Engineer: The target is phosphoribosyl-dephospho-CoA transferase from Alteribacillus, possibly a single domain of it: MEIRPHDLLAFEHMNDLLFGETPPGWVKGSVAKTPYVVVRRAPITNNCVPVGMRGTERSHRLKALLPLDKIKARYSPEYITKHRLWHEVDKKRLELPVLKGLDAMDRIFSGEGLSWGVTGSAGFELVTGIHTVSISSDLDVIVRTNHMMLETAMYLYEEFQRLPFRVDVHMEGQAGAFALNEYVQNTGKILLRTKQGPQLVFDPWKQEEKAVL

The starting minibinder is: SILSLFTDDELRAMLRTLSAMYNAVEAEENAKWAENKGYVARLNQALRDGDAEGAAYNRGISDRLRAIINGLVQIKRAIEIARHYVLKELRRRQ

Analyst: Every structure and binding outcome here is predicted by computation, and none is measured.

Engineer: How does E29N/R66E/R83N compare with the starting binder?

Analyst: It ranks worse. On the first helix, N29 avoids a like-charge clash with target D203. On the second, E66 trades a salt bridge to target E208 for one to K210, and N83 reduces a salt bridge with target E151 to a hydrogen bond. Losing those original charge pairs may hurt, but the mutations can't be judged separately.

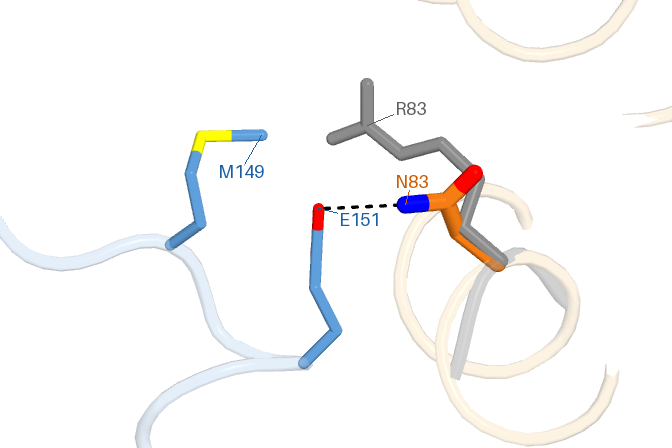
R83N beside target M149 and E151, with the old side chain gray, the new one orange and target residues blue. Here and below, any dashes link polar atoms that lie close in one sampled model; the text goes by what most predictions agree on, which may be fewer bonds.

Engineer: What about N36H, on the first helix?

Analyst: Predicted binding is essentially unchanged. N36 has no lasting contact with the target, and histidine only grazes its E208 and E209. The starting design remains the parent.

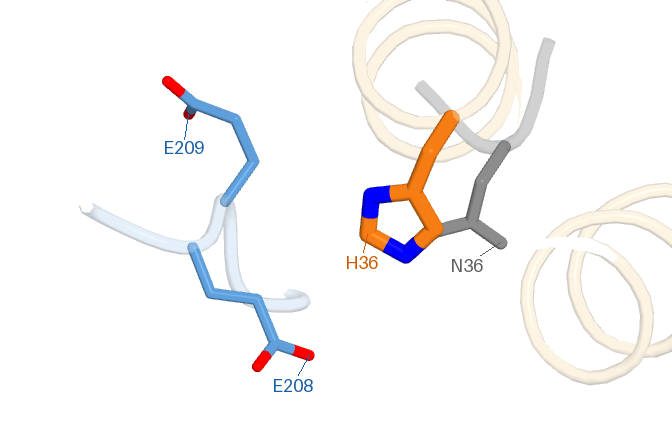
N36H with target E208 and E209.

Engineer: And E29D?

Analyst: That is a better predicted binder and becomes the parent. Aspartate still lies near the target's negative D203, but it gains a salt bridge to K206, while binder W33 now packs against target K206 and Q207. The shorter side chain seems to place its charge more usefully.

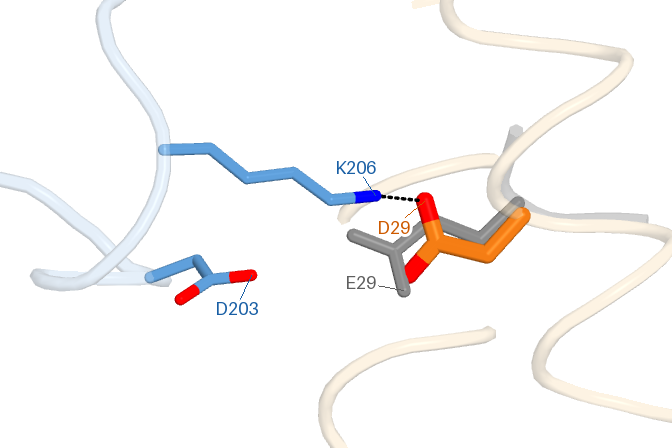
E29D with target D203 and K206.

Engineer: What happens with L47I/K76H/E80I?

Analyst: The calculation strongly disfavors it and finds no reliable binding arrangement. In the parent, L47 rests on target L213, K76 lies near target K206, and E80 hydrogen-bonds to the target's L150 backbone. Isoleucine can't make that bond, though any of the mutations could be responsible.

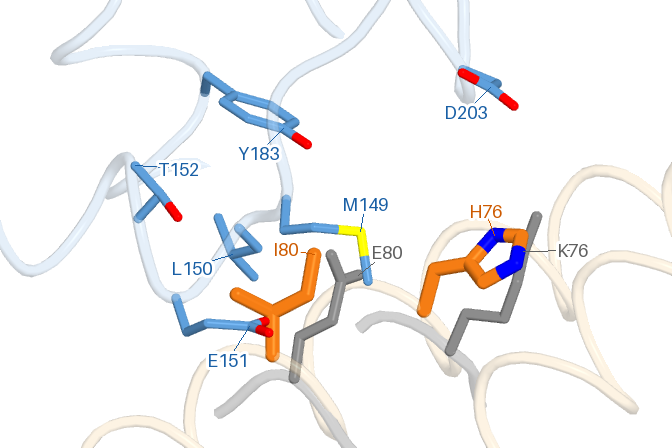
E80I and K76H, overlaid on the parent's pose, near target L150, E151 and D203.

Engineer: How does N30W/K88Y fare?

Analyst: It is far less likely to bind, by the model, and its placement is uncertain. Binder N30 hydrogen-bonds to target K206, and K88 forms a salt bridge with target E158. Bulky aromatics may be poor substitutes at these charged sites, but I can't apportion the loss.

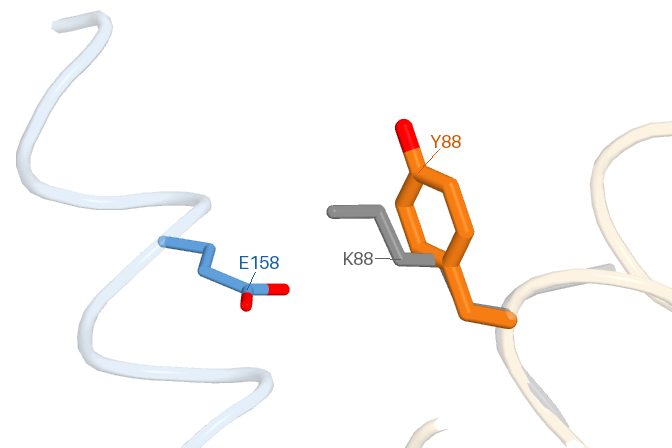
K88Y with target E158.

Engineer: What does E80Q do?

Analyst: It is predicted to strengthen binding, so it carries forward. Glutamate puts a negative charge beside target E151. Glutamine, similar in size but neutral, hydrogen-bonds to E151 and still packs on L150, though the backbone bond goes. Replacing repulsion with a polar partnership probably explains the gain.

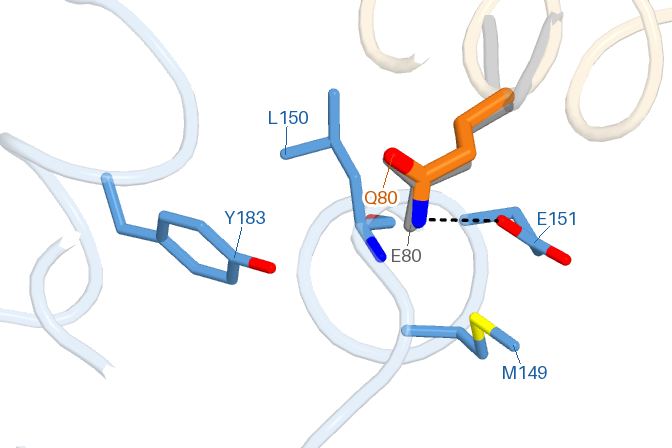
E80Q among target M149, L150, E151 and Y183.

Engineer: And R83K/H84F, just along that helix?

Analyst: This mutant ranks better and is the new parent. K83 keeps arginine's salt bridge to target E151. H84 packs on target E151 and M154 and hydrogen-bonds to E158; phenylalanine gives up that bond but extends the packing to Y155 and E158. The broader coverage may help, although this pair doesn't isolate it.

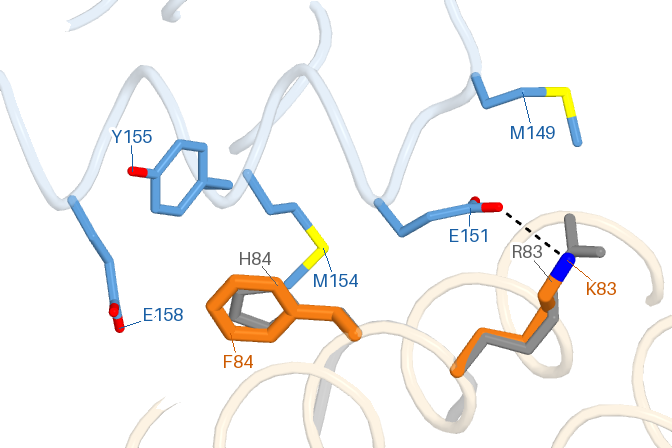
H84F and R83K with target E151, M154, Y155 and E158.

Engineer: What about N44F/R77V/R91F?

Analyst: It is a much poorer predicted binder, with no dependable pose. The parent's N44 hydrogen-bonds to the backbone of target V212, R77 to the backbone of target Y183, V184 and N186, and R91 lies against target Y155. Nonpolar side chains can't supply those bonds, a plausible cause of the combined loss.

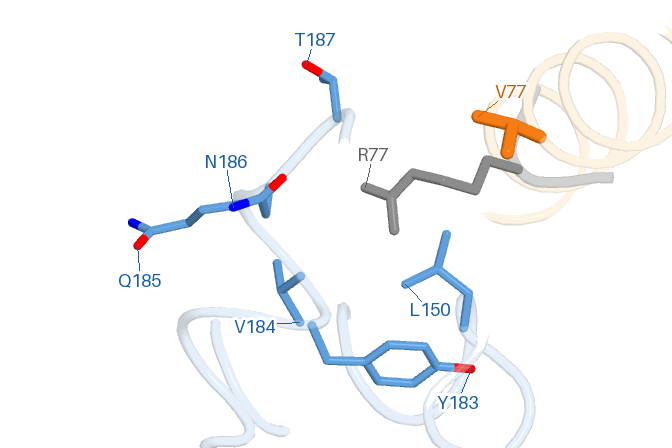
R77V, overlaid on the parent's pose, near target L150, Y183, V184 and N186.

Engineer: Does L87K change anything?

Analyst: It ranks about level, and the parent stays. Leucine packs on target E151, whereas lysine only brushes it. An opposite charge nearby doesn't guarantee a salt bridge.

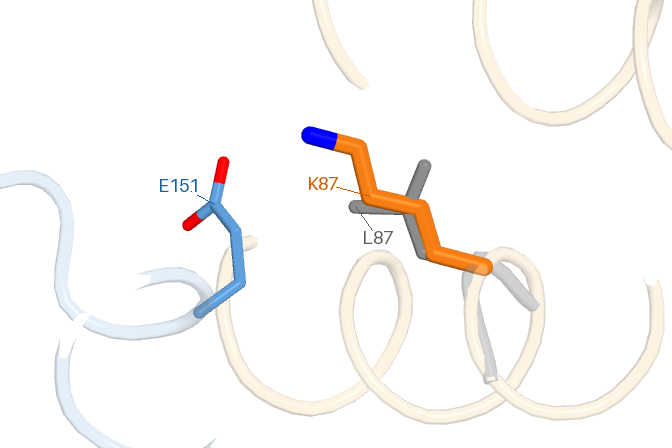
L87K with target E151.

Engineer: How about F84V?

Analyst: That is predicted to weaken binding sharply. Valine still touches target E151 and M154 but no longer reaches Y155 or E158. Binder Q80 also loses its hold on target E151, and Q74 its bond to the target's T187 backbone. The ring may therefore help seat the surrounding helix.

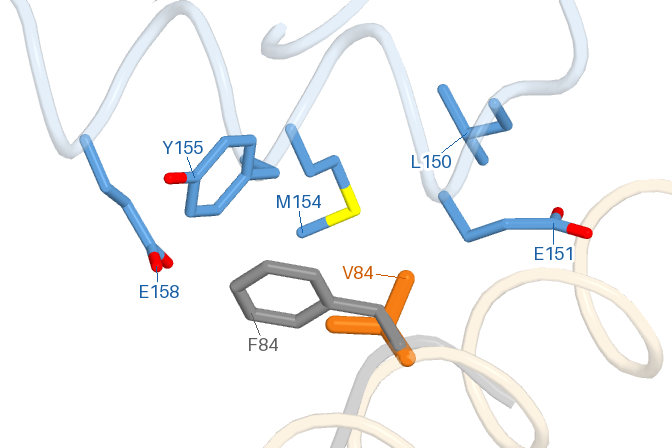
F84V with target E151, M154, Y155 and E158.

Engineer: And N36H/K83R?

Analyst: The calculation disfavors it. H36 makes no stable contact, and R83 keeps lysine's packing and salt bridge with target E151, so the contacts don't explain the drop. N36H was neutral on an earlier parent, which tentatively points to K83R.

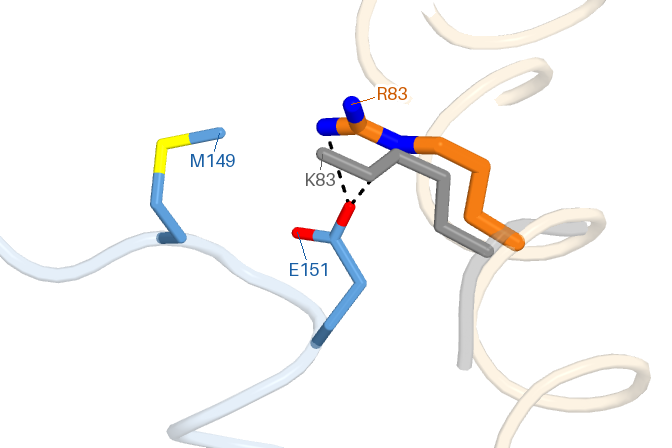
K83R with target M149 and E151.

Engineer: What comes of W33R/N36H/N70D?

Analyst: It is more likely to bind, by the model, and all three mutations carry forward. W33 packs on target K206 and E208; arginine forms salt bridges with D203 and E208, despite lying near the positive K206. H36 now packs on target E209, and D70, like asparagine, rests on target F202. Binder E26 also gains a salt bridge to target K206. Arginine seems suited to this largely acidic loop, but its contribution isn't isolated.

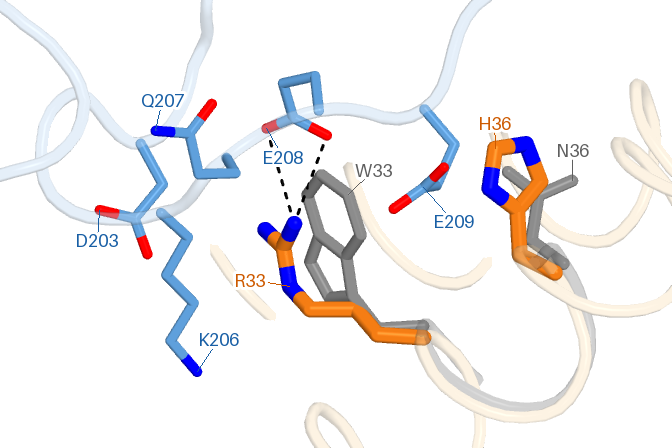
W33R and N36H with target D203, K206, E208 and E209.

Engineer: What about Q80Y?

Analyst: It ranks far worse, and the model can't place it with confidence. Glutamine packs on target L150 and hydrogen-bonds to E151. A large, rigid ring may be unable to do both in that space.

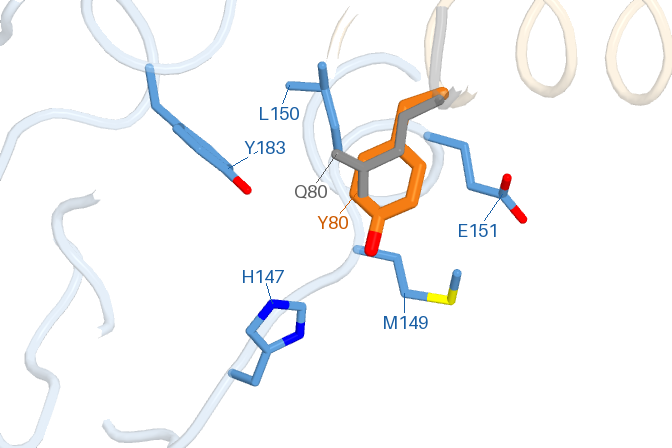
Q80Y near target H147, M149, L150 and E151.

Engineer: And F84L?

Analyst: Leucine makes a much poorer predicted binder. Like valine, it keeps target E151 and M154 but loses Y155 and E158, and the hydrogen bonds from binder Q74 and Q80 disappear again. Hydrophobicity alone seems insufficient without the ring's reach.

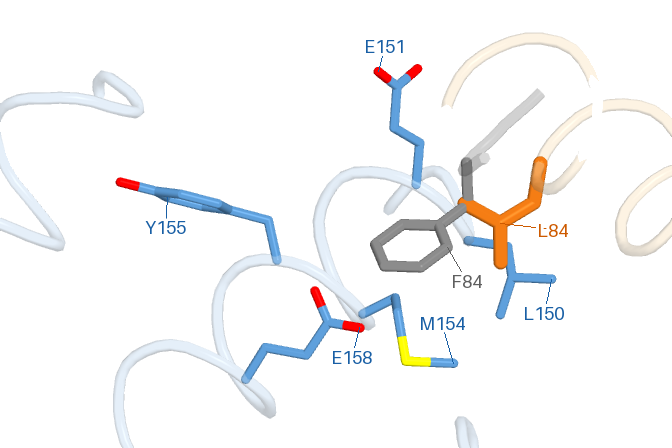
F84L with target E151, M154, Y155 and E158.

Engineer: How does K76P do?

Analyst: It is predicted to weaken binding. In this parent, K76 forms a salt bridge with target D203, which proline loses. Binder V73 and Q74 lose packing on the same target loop, and Q80 shifts its hydrogen bond from target E151 to the L150 backbone. Proline may also distort the helix.

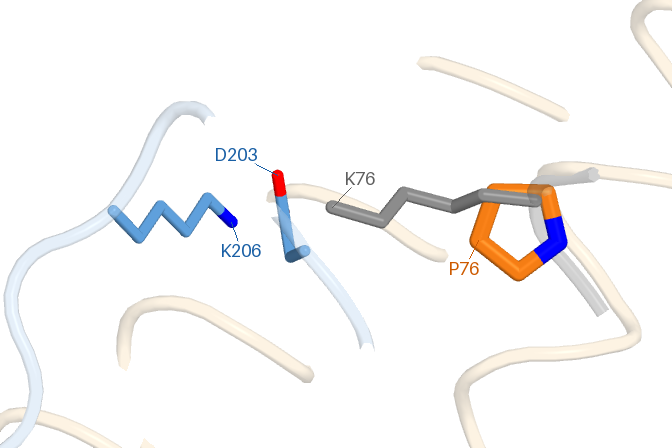
K76P with target D203 and K206.

Engineer: And R59Q/Q80R?

Analyst: The calculation heavily disfavors that pair. R59 only skims target A211 and L213, and glutamine loses even that. R80 gains a salt bridge to target E151, but binder Y22, K76 and I81 lose their contacts with target M149, D203 and M154, respectively. The longer side chain may displace its neighbors, though R59Q could contribute.

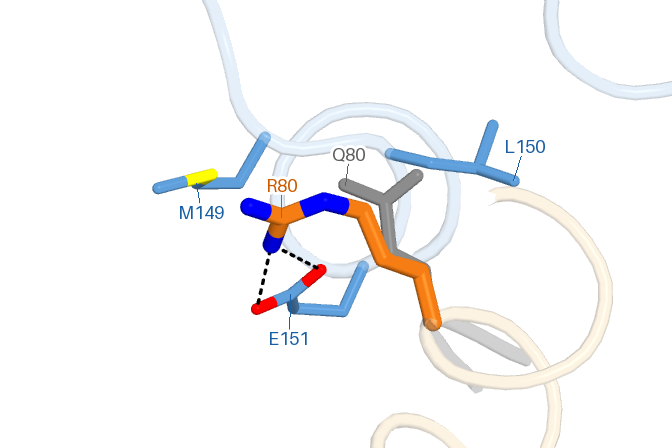
Q80R with target M149, L150 and E151.

Engineer: Which design is best overall?

Analyst: The current parent, E29D/W33R/N36H/N70D/E80Q/R83K/H84F, ranks far better than the start and has a confidently predicted interface: SILSLFTDDELRAMLRTLSAMYNAVEAEDNAKRAEHKGYVARLNQALRDGDAEGAAYNRGISDRLRAIIDGLVQIKRAIQIAKFYVLKELRRRQ

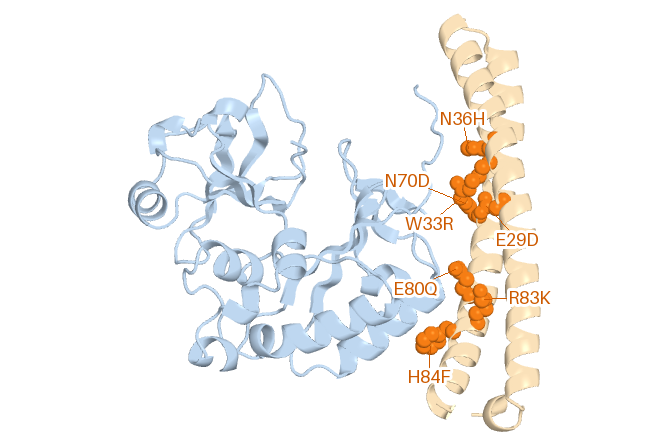
The final complex, with the target pale blue, the binder pale orange and side chains that differ from the start as orange spheres.

Engineer: So what does this target want from a binder?

Analyst: Against the target helix running from L150 to E158, the predictions favor an aromatic ring at binder position 84 and a neutral, polar glutamine at 80, with lysine tentatively preferred at 83. Along the target loop from D203 to E209, they favor aspartate at binder position 29 to pair with K206, lysine at 76 to pair with D203 and, less certainly, arginine at 33. Binder N30, N44, R66, R77 and K88 supply hydrogen bonds or salt bridges that look worth keeping, though they were changed only in combinations.

The predictions argue against smaller aliphatic side chains at 84, proline at 76, and negative charge or extra bulk at 80. They also suggest that a new salt bridge is worth little if the neighboring contacts are lost with it.